A binder to this face of UPF0237 protein J6K44_01640, from Clostridia, has a mixed surface to cover. Hydrophobic side chains lie among polar groups on a set of strands bordered by helices, so burying the former means also displacing water from the latter. The binder here is an antibody Fv. All structures and binding effects below are predictions from computer-generated interfaces, and none is measured.

Target sequence: MKAVVTVTGKDKVGIIAMASAECAKYGANIVDISQTVMKDYFAMIMLIELDGLTTDFASFSDKLQIAGTEAGVDIRVMHEDIFNTMHKI

Starting antibody: VH: EVQLVESGGGLVQPGGSLRLSCAASGFILEFFNMHWVRQAPGKGLEWVASIQAEFGFTSYADSVKGRFTISADTSKNTAYLQMNSLRAEDTAVYYCARVVSFIDLERNYLYDALGYWGQGTLVTVSS VL: DIQMTQSPSSLSASVGDRVTITCRASQSIGRNLAWYQQKPGKAPKLLIYSASSLLSGVPSRFSGSRSGTDFTLTISSLQPEDFATYYCQQSYSTEWTFGQGTKVEIK

Predicted starting complex, target first:
Amino acid sequence: MKAVVTVTGKDKVGIIAMASAECAKYGANIVDISQTVMKDYFAMIMLIELDGLTTDFASFSDKLQIAGTEAGVDIRVMHEDIFNTMHKI
Amino acid sequence: EVQLVESGGGLVQPGGSLRLSCAASGFILEFFNMHWVRQAPGKGLEWVASIQAEFGFTSYADSVKGRFTISADTSKNTAYLQMNSLRAEDTAVYYCARVVSFIDLERNYLYDALGYWGQGTLVTVSS
Amino acid sequence: DIQMTQSPSSLSASVGDRVTITCRASQSIGRNLAWYQQKPGKAPKLLIYSASSLLSGVPSRFSGSRSGTDFTLTISSLQPEDFATYYCQQSYSTEWTFGQGTKVEIK
């Protein structure tokens, strides 16, 4: 069971450590990462495994989004059920 | 498993056009940076172009700007390189490659490298 | 763009030799440097990322180091399967560049 976490903002300082710490805290493993860095823009996409998740997905998602807001970035979390539906046709 | 398969290479006359395809499997192409790298016969590697399809970012080497266009069809999980106004110096094996971002927690940084490569497709530009 | 200058362009060595390949960046790139190995007729493969970090599955005889803008790939004890061409590559800028390559030939 997997999810996609998208992080966007102007500055990546501290974001990798924050996102990694939240994932570790709730038993989510990061299995793949992509980033795009422009002059004034940062985007990071993480593929995470939820098999060891110690809380429900909605609570985990809310925690990540709150941590993102506190760090000044936008964090979105998409469960695999949603992106599998979007990529099916 | 991650796989990349290039196709569309062949023989073309100078000034002609060709479109290369890179079919991806084992990952959702839209979420990763895809690159084209070429190698002329007996020569070194030359970076050509990159795309990040989710956010629509592209970048090109100076040698191909205005002539080549990188694109992606996310519904087919495929990247493309449209090559126009081809020249003899464009003769090369063309590889597609996917970036991997590696976490360095001590430096709080991501380091990118081309972790997955296709086997290449040959483009020959000759009259 | 950022120029990556490799040296030597080729070398010959015997099995068991220590081989050193250098790569210099034309400006500071931090640790945004990777090393690749390419055998004839094959696609390149990643050996080292972040200047010195070995990719999983790469033999420990390979190592990378950085001093300022100078980067080094070392093979501590050359093996027959290490005969190949080696490339450095910077990922600091949005336009990536490779060194010109170093061909390692086994005597």
């Amino acid at each position: 069971m997997k999810a996609v976490v998208t992080v966007t903002g102007k500055d990546k300082v501290g974001i990798i450590a924050m996102a990694s710490a939240e994932c570790a805290k709730y038993g989510a493993n990061i299995v793949d990462i992509s980033q795009t860095v422009m002059k004034d823009y940062f985007a990071m996409i993480m593929l995470i495994e939820l098999d060891g998740l110690t809380t429900d997905f909605a609570s985990f998602s809310d925690k990540l989004q709150i941590a993102g807001t506190e760090a000044g970035v936008d964090i979105r979390v998409m469960h695999e059920d949603i992106f599998n539906t979007m990529h099916k046709i | 498993e991650v796989q990349l398969v290039e196709s569309g290479g062949g023989l073309v006359q100078p000034g002609g056009s060709l479109r290369l395809s890179c079919a991806a499997s084992g990952f959702i192409l839209e979420f990763f940076n895809m690159h084209w790298v070429r190698q002329a016969p007996g020569k070194g590697l030359e970076w050509v172009a990159s795309i990040q399809a989710e956010f629509g970012f592209t970048s090109y080497a100076d040698s191909v700007k205005g002539r080549f266009t990188i694109s992606a069809d996310t519904s087919k999980n495929t990247a493309y390189l449209q090559m126009n106004s081809l020249r003899a110096e464009d003769t090369a094996v063309y590889y597609c490659a996917r970036v991997v971002s590696f976490i360095d927690l001590e430096r709080n940084y991501l380091y990118d490298a081309l972790g997955y490569w296709g086997q290449g497709t040959l483009v020959t530009v000759s009259s | 763009d950022i120029q990556m200058t490799q040296s030597p362009s080729s070398l010959s060595a015997s099995v068991g030799d220590r081989v050193t390949i250098t790569c210099r960046a034309s400006q500071s790139i931090g640790r945004n440097l990777a090393w690749y190995q390419q055998k004839p007729g094959k696609a390149p493969k990643l050996l080292i990322y972040s200047a010195s970090s070995l990719l999983s599955g790469v033999p420990s005889r390979f190592s990378g180091s950085r001093s300022g803008t100078d980067f080094t790939l070392t093979i501590s004890s050359l093996q027959p399967e290490d005969f190949a061409t080696y490339y450095c590559q910077q990922s600091y800028s949005t336009e990536w560049t490779f060194g010109q390559g170093t061909k390692v030939e086994i005597k």

Antibody residues carry H: for the heavy chain or L: for the light, and target residues have no prefix. Numbering runs sequentially along each chain instead of following an antibody scheme.

At the start, CDR-H1 lies against Val4, Ile45, Phe83 and His87 and the strand around Asp32. CDR-H2 sets aromatic rings on a patch that includes Met38 and Ala43, while CDR-H3 covers Ile16, Ile33, Gln35 and Met44. This design is the first running best, and a variant is carried forward only if it ranks better.

The first variant combines H:S101Y and H:L110V. H:Ser101 touches Ile33 and hydrogen-bonds to the backbones of Ile33 and Gln35. H:Leu110 sits among Ile16, Ile33, Gln35 and Met44, with its backbone bonded to Gln35. The variant ranks far worse and cannot be placed reliably on the target. Tyrosine may crowd the strand or valine may fall short of its neighbours, but the effects cannot be separated.

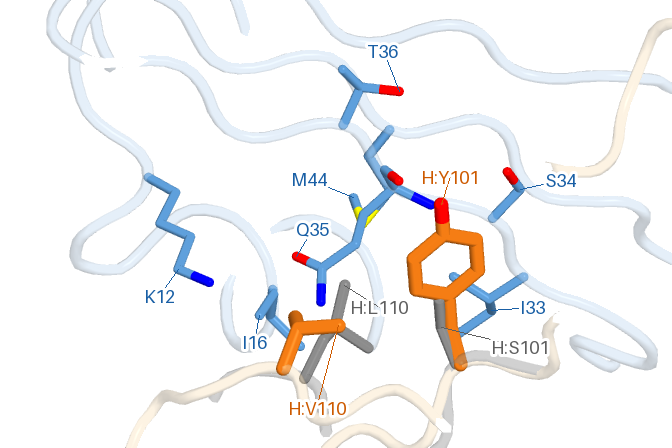
H:S101Y and H:L110V are laid onto the earlier pose near Ile16, Ile33 and Gln35, with old side chains gray, new ones orange and target residues blue. Each close-up shows one of several predicted models, with close polar atoms joined by dashes; only those that persist from model to model count as bonds in the text.

Next come H:V100P and H:I103S, where H:Val100 grazes Ile33 and H:Ile103 rests against it. The pair is predicted to weaken binding greatly, and no dependable pose emerges. Proline could distort the loop, while serine could leave Ile33 less covered.

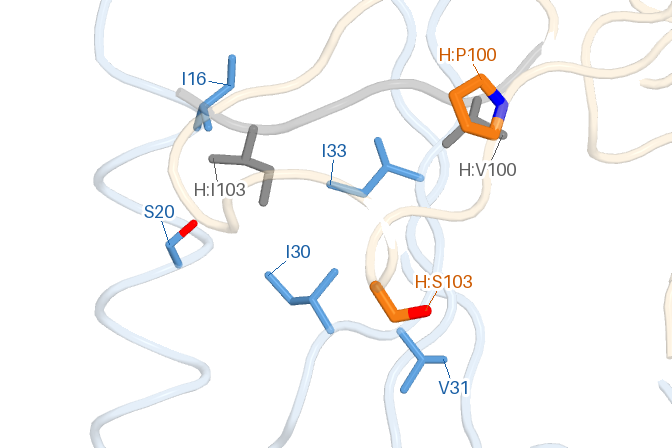
H:V100P and H:I103S are overlaid on the earlier pose beside Ile16, Val31 and Ile33.

H:N33D replaces a CDR-H1 amide that hydrogen-bonds to the backbone of Gln35. Predicted binding is about the same, so the substitution is not kept. The aspartate bonds to Thr36 instead, which suggests an even trade.

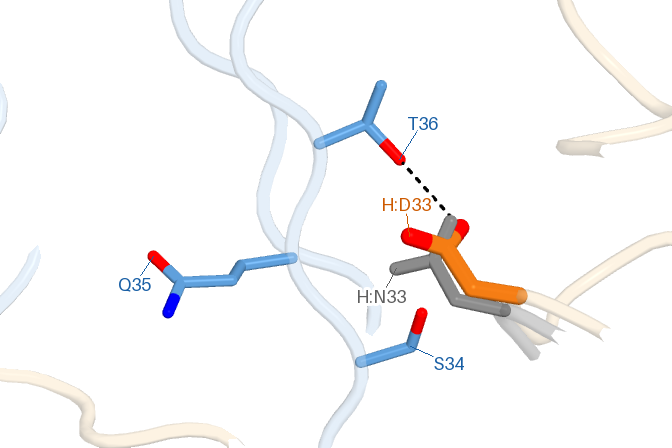
H:N33D is shown with Ser34, Gln35 and Thr36.

H:I103L and H:L110F alter two hydrophobic residues that both touch Ile33. This variant ranks worse, and its placement is uncertain. Since both replacements are also hydrophobic, shape probably matters at one or both positions.

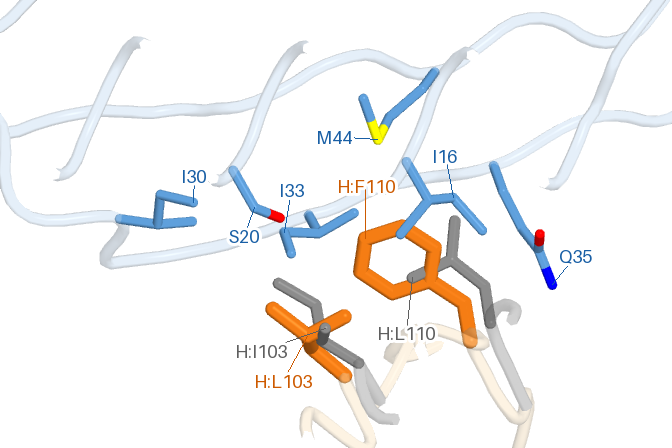
H:I103L and H:L110F appear among Ile16, Ile33, Gln35 and Met44.

H:D112Y changes an aspartate that lies against Gln35 and hydrogen-bonds to it. The modelled interaction gets much weaker. There is no trustworthy pose to inspect, but a large ring may not fit where the short polar group did.

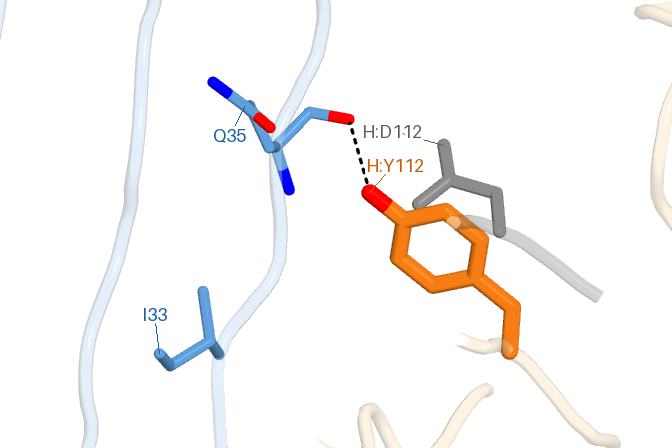
H:D112Y is drawn with Ile33 and Gln35.

H:F32Y adds a hydroxyl to a CDR-H1 ring resting on Asp32 and Ser34. It is predicted to strengthen binding greatly and becomes the running best. The tyrosine keeps that packing and hydrogen-bonds to Asp32, probably giving the carboxylate a better partner than a bare ring. Elsewhere, H:Phe55 meets Thr6 and L:Thr94 meets Met38, while the salt bridge from H:Arg98 to Asp32 and the backbone bond from H:Ser101 to Ile33 disappear. Even one added oxygen can shift contacts across a model.

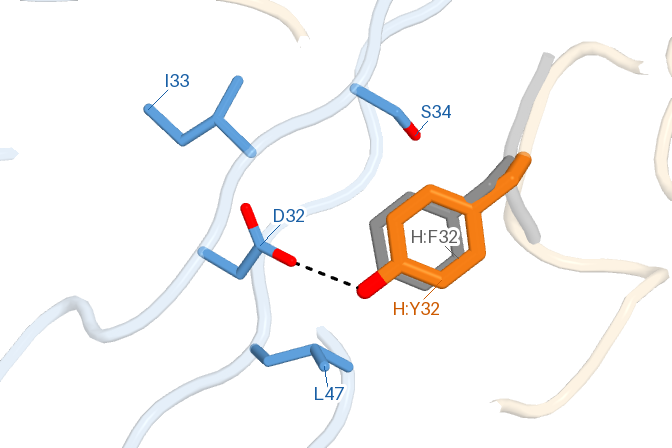
H:F32Y is shown beside Asp32, Ser34 and Leu47.

On this background, H:L105T changes a leucine that brushes Ile16 and Ser20, and H:L110I changes the one among Ile16, Ile33, Gln35 and Met44. The pair is predicted to be harmless, without a gain worth keeping. H:Thr105 has no lasting contact, whereas H:Ile110 reproduces the contacts of leucine, though some others nearby shift. An aliphatic side chain of equal size seems acceptable at H:110.

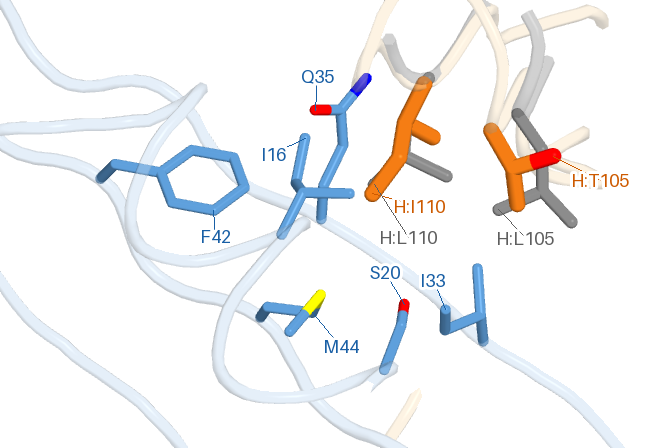
H:L105T and H:L110I appear with Ile16, Ser20, Ile33 and Met44.

H:E54Y and H:N108L act on different loops. H:Glu54 in CDR-H2 lies on Ile45, and H:Asn108 in CDR-H3 bonds to the backbone of Ala17. The variant ranks better, and both substitutions join the running best. H:Tyr54 covers Thr6 and Ile45, H:Leu108 touches Val13 and Ala17, and the H:Arg98 salt bridge returns. Added nonpolar contact may explain the gain, but neither substitution can be credited alone.

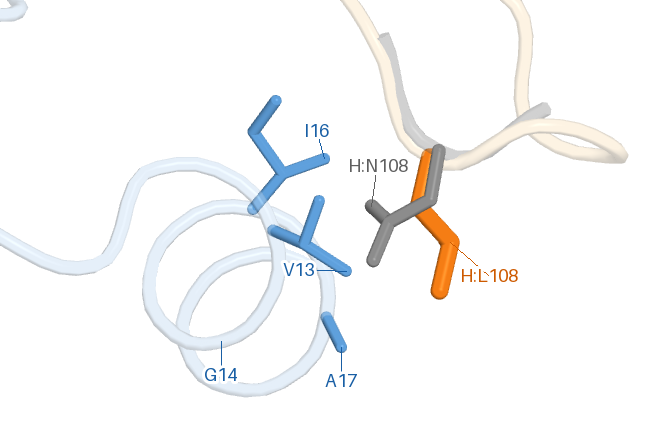
H:N108L is shown near Val13, Gly14, Ile16 and Ala17.

H:Y54H puts a smaller ring in place of the tyrosine on Thr6 and Ile45. The ranking hardly moves, and tyrosine stays. Histidine keeps only Ile45, so contact with Thr6 from here appears dispensable.

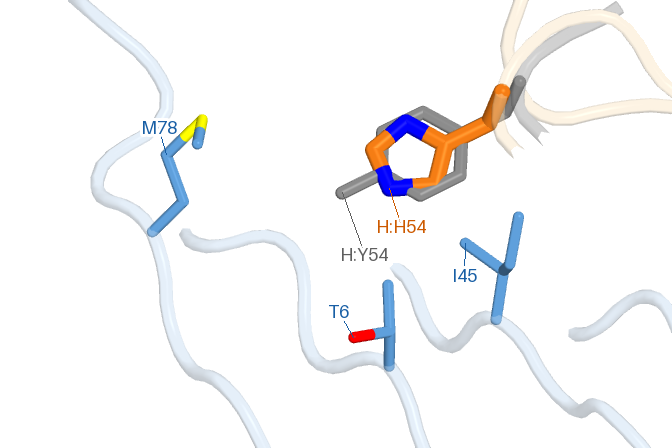
H:Y54H is drawn with Thr6, Ile45 and Met78.

H:N33Y and H:Y109P replace an asparagine now bonded to Thr36 and the Gln35 backbone, and a tyrosine lying against Lys12. Together they are predicted to be very harmful, leaving the pose unresolved. Crowding at H:33 and a proline-induced change in CDR-H3 are both plausible causes.

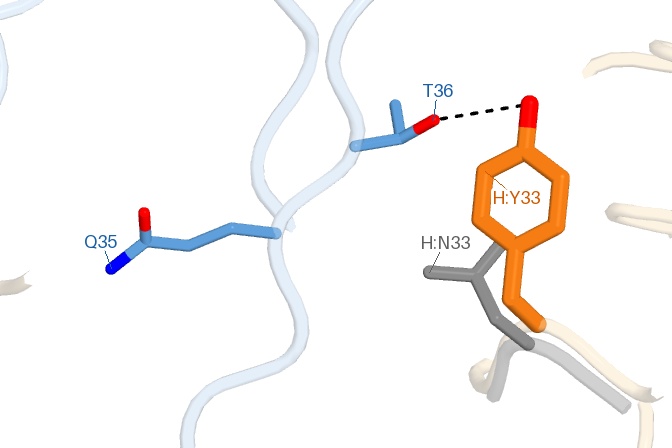
H:N33Y appears beside Gln35 and Thr36.

The next variant carries H:F57L and H:L110W. H:Phe57 covers Thr36, Met38 and Tyr41, while H:Leu110 now adds Phe42 and a backbone bond to Lys12 to its earlier contacts. The modelled interaction becomes far weaker. H:Leu57 retains only Met38, and H:Trp110 still packs but loses the backbone bonds to Lys12 and Gln35. Reduced coverage, a loop displaced by the larger ring, or both may be responsible.

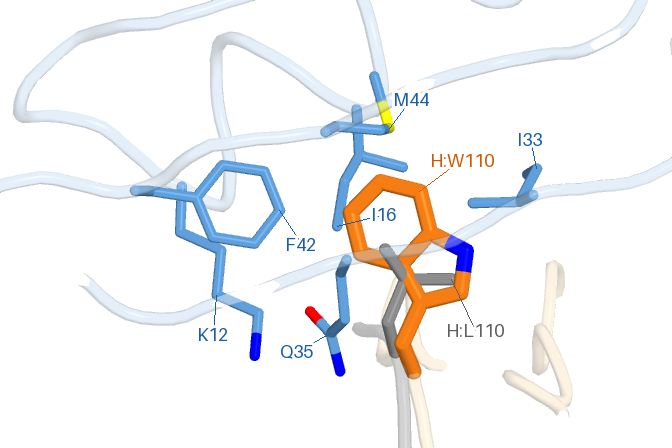
H:L110W is shown among Lys12, Ile16, Ile33, Gln35, Phe42 and Met44.

H:L110D changes only that leucine, set among Ile16, Ile33, Phe42 and Met44. It is predicted to impair binding severely. Aspartate makes no persistent contact, and H:Ser101 and H:Asp112 also lose their bonds to Gln35. The likely reason is that a carboxylate is costly to bury among hydrophobic groups, and its withdrawal unsettles the loop.

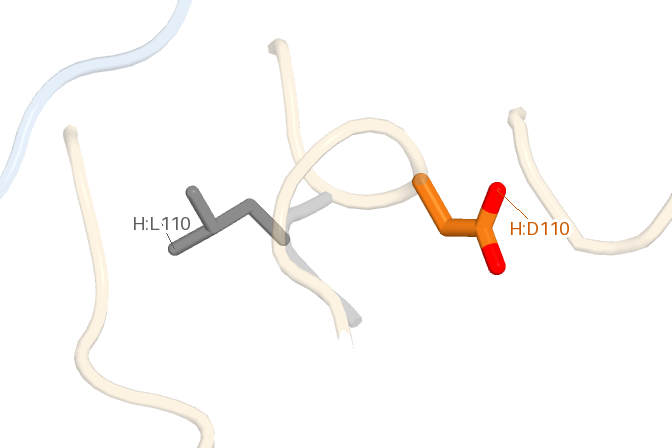
H:L110D is shown with the earlier binder laid onto the new pose and no target residues drawn.

H:Y111L replaces the adjacent tyrosine, which only skims Gln35. The variant ranks about level with the running best and is set aside. Leucine skims Gln35 too, so the ring seems to contribute little.

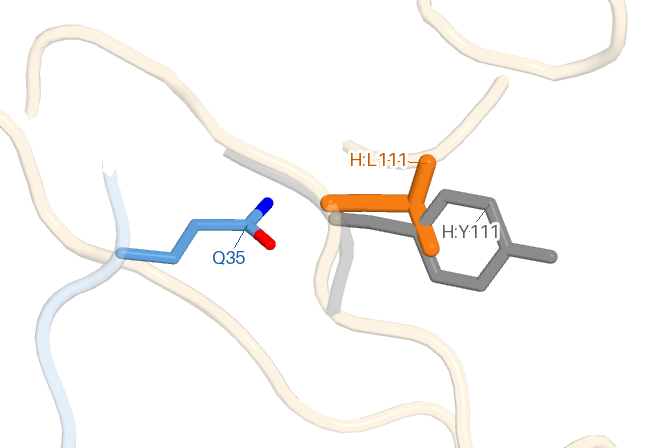
H:Y111L is drawn next to Gln35.

H:Y32R and H:L105F change the tyrosine bonded to Asp32 and a leucine in glancing contact with Ser20. This combination ranks far worse. Yet arginine forms a salt bridge with Asp32 and phenylalanine settles on Ser20, so the contacts do not explain the result. An attractive-looking charge pair is no guarantee of a better design.

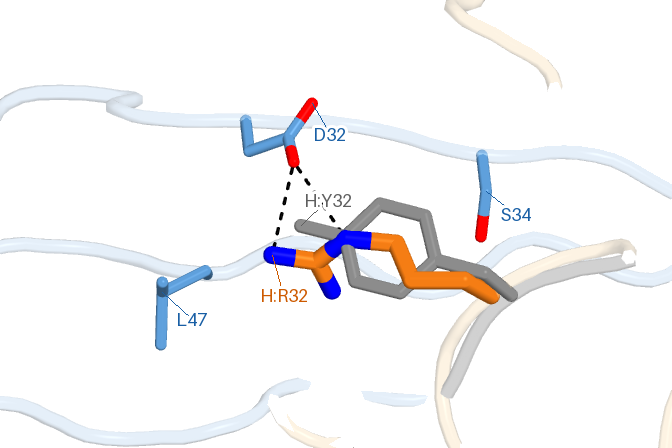
H:Y32R appears with Asp32, Ser34 and Leu47.

H:D112T puts a small neutral residue in place of the aspartate bonded to Gln35. Binding is predicted to weaken sharply. Threonine has no stable contact, H:Ser101 bonds to the backbone of Ile33 instead of Gln35, and H:Leu110 leaves Ile16. Taken with H:D112Y, this suggests that the carboxylate's bond matters, beyond simply being small.

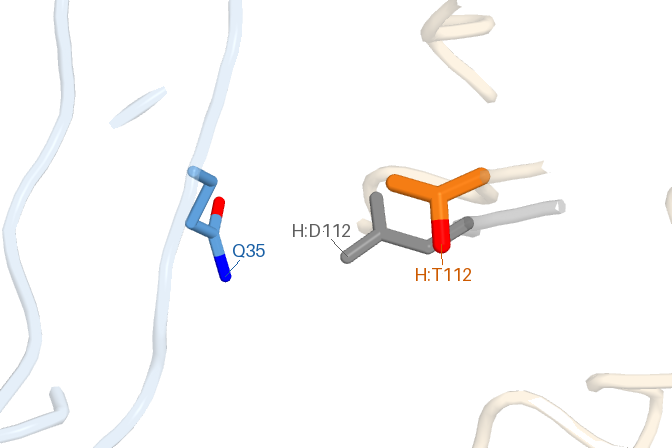
H:D112T is shown beside Gln35.

H:L110H and H:Y111T replace the leucine in the hydrophobic patch and its neighbour at the edge of Gln35. The modelled interaction gets weaker. Histidine touches Ile16 and bonds to Gln35 but misses Ile33, Phe42 and Met44, and threonine makes no consistent contact. The polar interaction probably does not repay the lost packing.

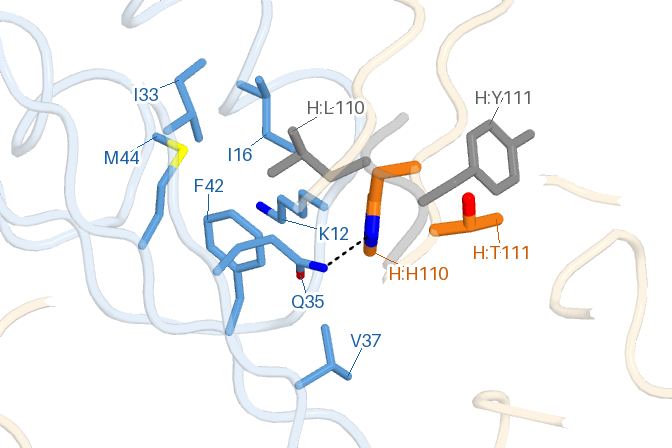
H:L110H and H:Y111T are drawn with Ile16, Ile33, Gln35, Phe42 and Met44.

H:L108Y and H:L110T change the leucine on Val13 and Ala17 and, again, the one reaching Ile33 and Met44. The pair is predicted to impair binding. H:Tyr108 lies on Ile16 and Ala17, while H:Thr110 hydrogen-bonds to Gln35 but leaves the hydrophobic patch. That loss is a likely cause, although it is not isolated here.

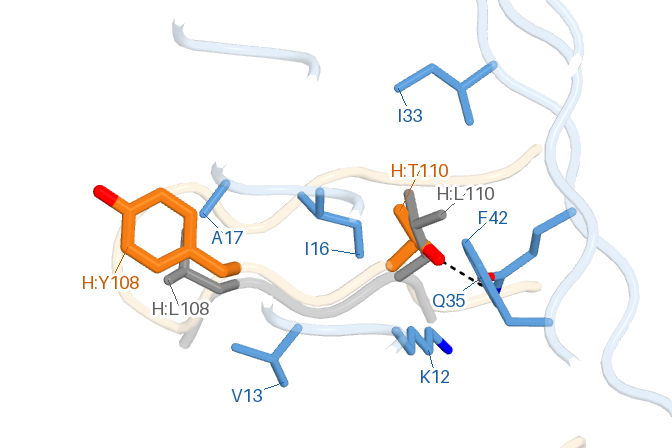
H:L108Y and H:L110T appear near Val13, Ile16, Ala17, Ile33 and Gln35.

H:F31W enlarges a ring lying on Val4, Ile45 and Phe83, and H:L108D replaces the leucine on Val13 and Ala17. The modelled interaction gets stronger, and both are kept. Tryptophan preserves the ring's contacts and the backbone bond to Ser34, and also reaches Leu47. H:Asp108 bonds to the backbone of Gly14, while H:Asn33 and H:Ser101 lose their bonds to the Gln35 backbone. Fuller packing at H:31 or the new polar contact at H:108 could account for the gain.

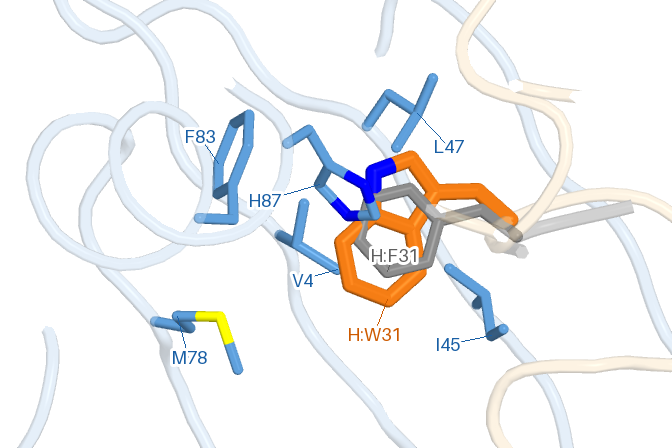
H:F31W is shown among Val4, Ile45, Leu47 and Phe83.

This variant is the best overall. It carries H:F31W, H:F32Y, H:E54Y and H:N108D, ranks far better than the start, and has a confidently modelled interface.

Final antibody: VH: EVQLVESGGGLVQPGGSLRLSCAASGFILEWYNMHWVRQAPGKGLEWVASIQAYFGFTSYADSVKGRFTISADTSKNTAYLQMNSLRAEDTAVYYCARVVSFIDLERDYLYDALGYWGQGTLVTVSS VL: DIQMTQSPSSLSASVGDRVTITCRASQSIGRNLAWYQQKPGKAPKLLIYSASSLLSGVPSRFSGSRSGTDFTLTISSLQPEDFATYYCQQSYSTEWTFGQGTKVEIK

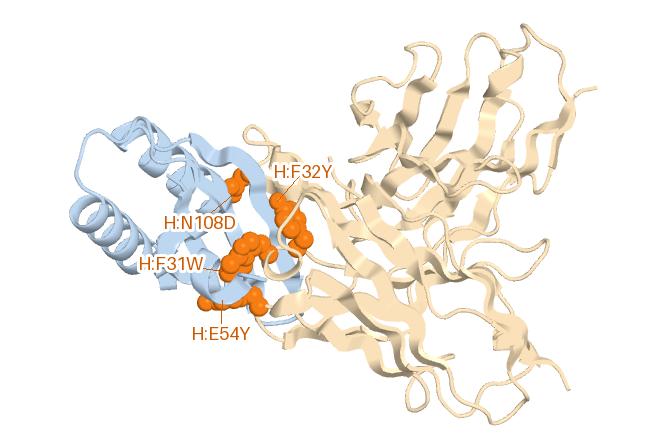
The final complex has the target in pale blue and the antibody in pale orange, with side chains that differ from the start as orange spheres.

Against this target, the predictions favor aromatic coverage of the strands, with polar groups placed to meet specific partners. The clearest gain is tyrosine at H:32, whose hydroxyl bonds to Asp32. The best design also has tryptophan at H:31 over Val4, Ile45, Leu47 and Phe83, and rings at H:54, H:55 and H:57, although the gains involving H:31 and H:54 each come with a second substitution. In CDR-H3, the predictions favor a medium aliphatic residue at H:110, leucine or apparently isoleucine, against Ile16, Ile33 and Met44, and aspartate at H:112 facing Gln35.

There is more freedom at H:108, where leucine and aspartate both appear in improved variants, and histidine at H:54, aspartate at H:33 and leucine at H:111 are tolerated. The predictions argue most directly against aspartate at H:110 and against replacing H:Asp112. On the less certain evidence of paired substitutions, they also discourage smaller, polar or aromatic residues at H:110, arginine at H:32, bulky rings at H:33 or H:101, and proline in CDR-H3.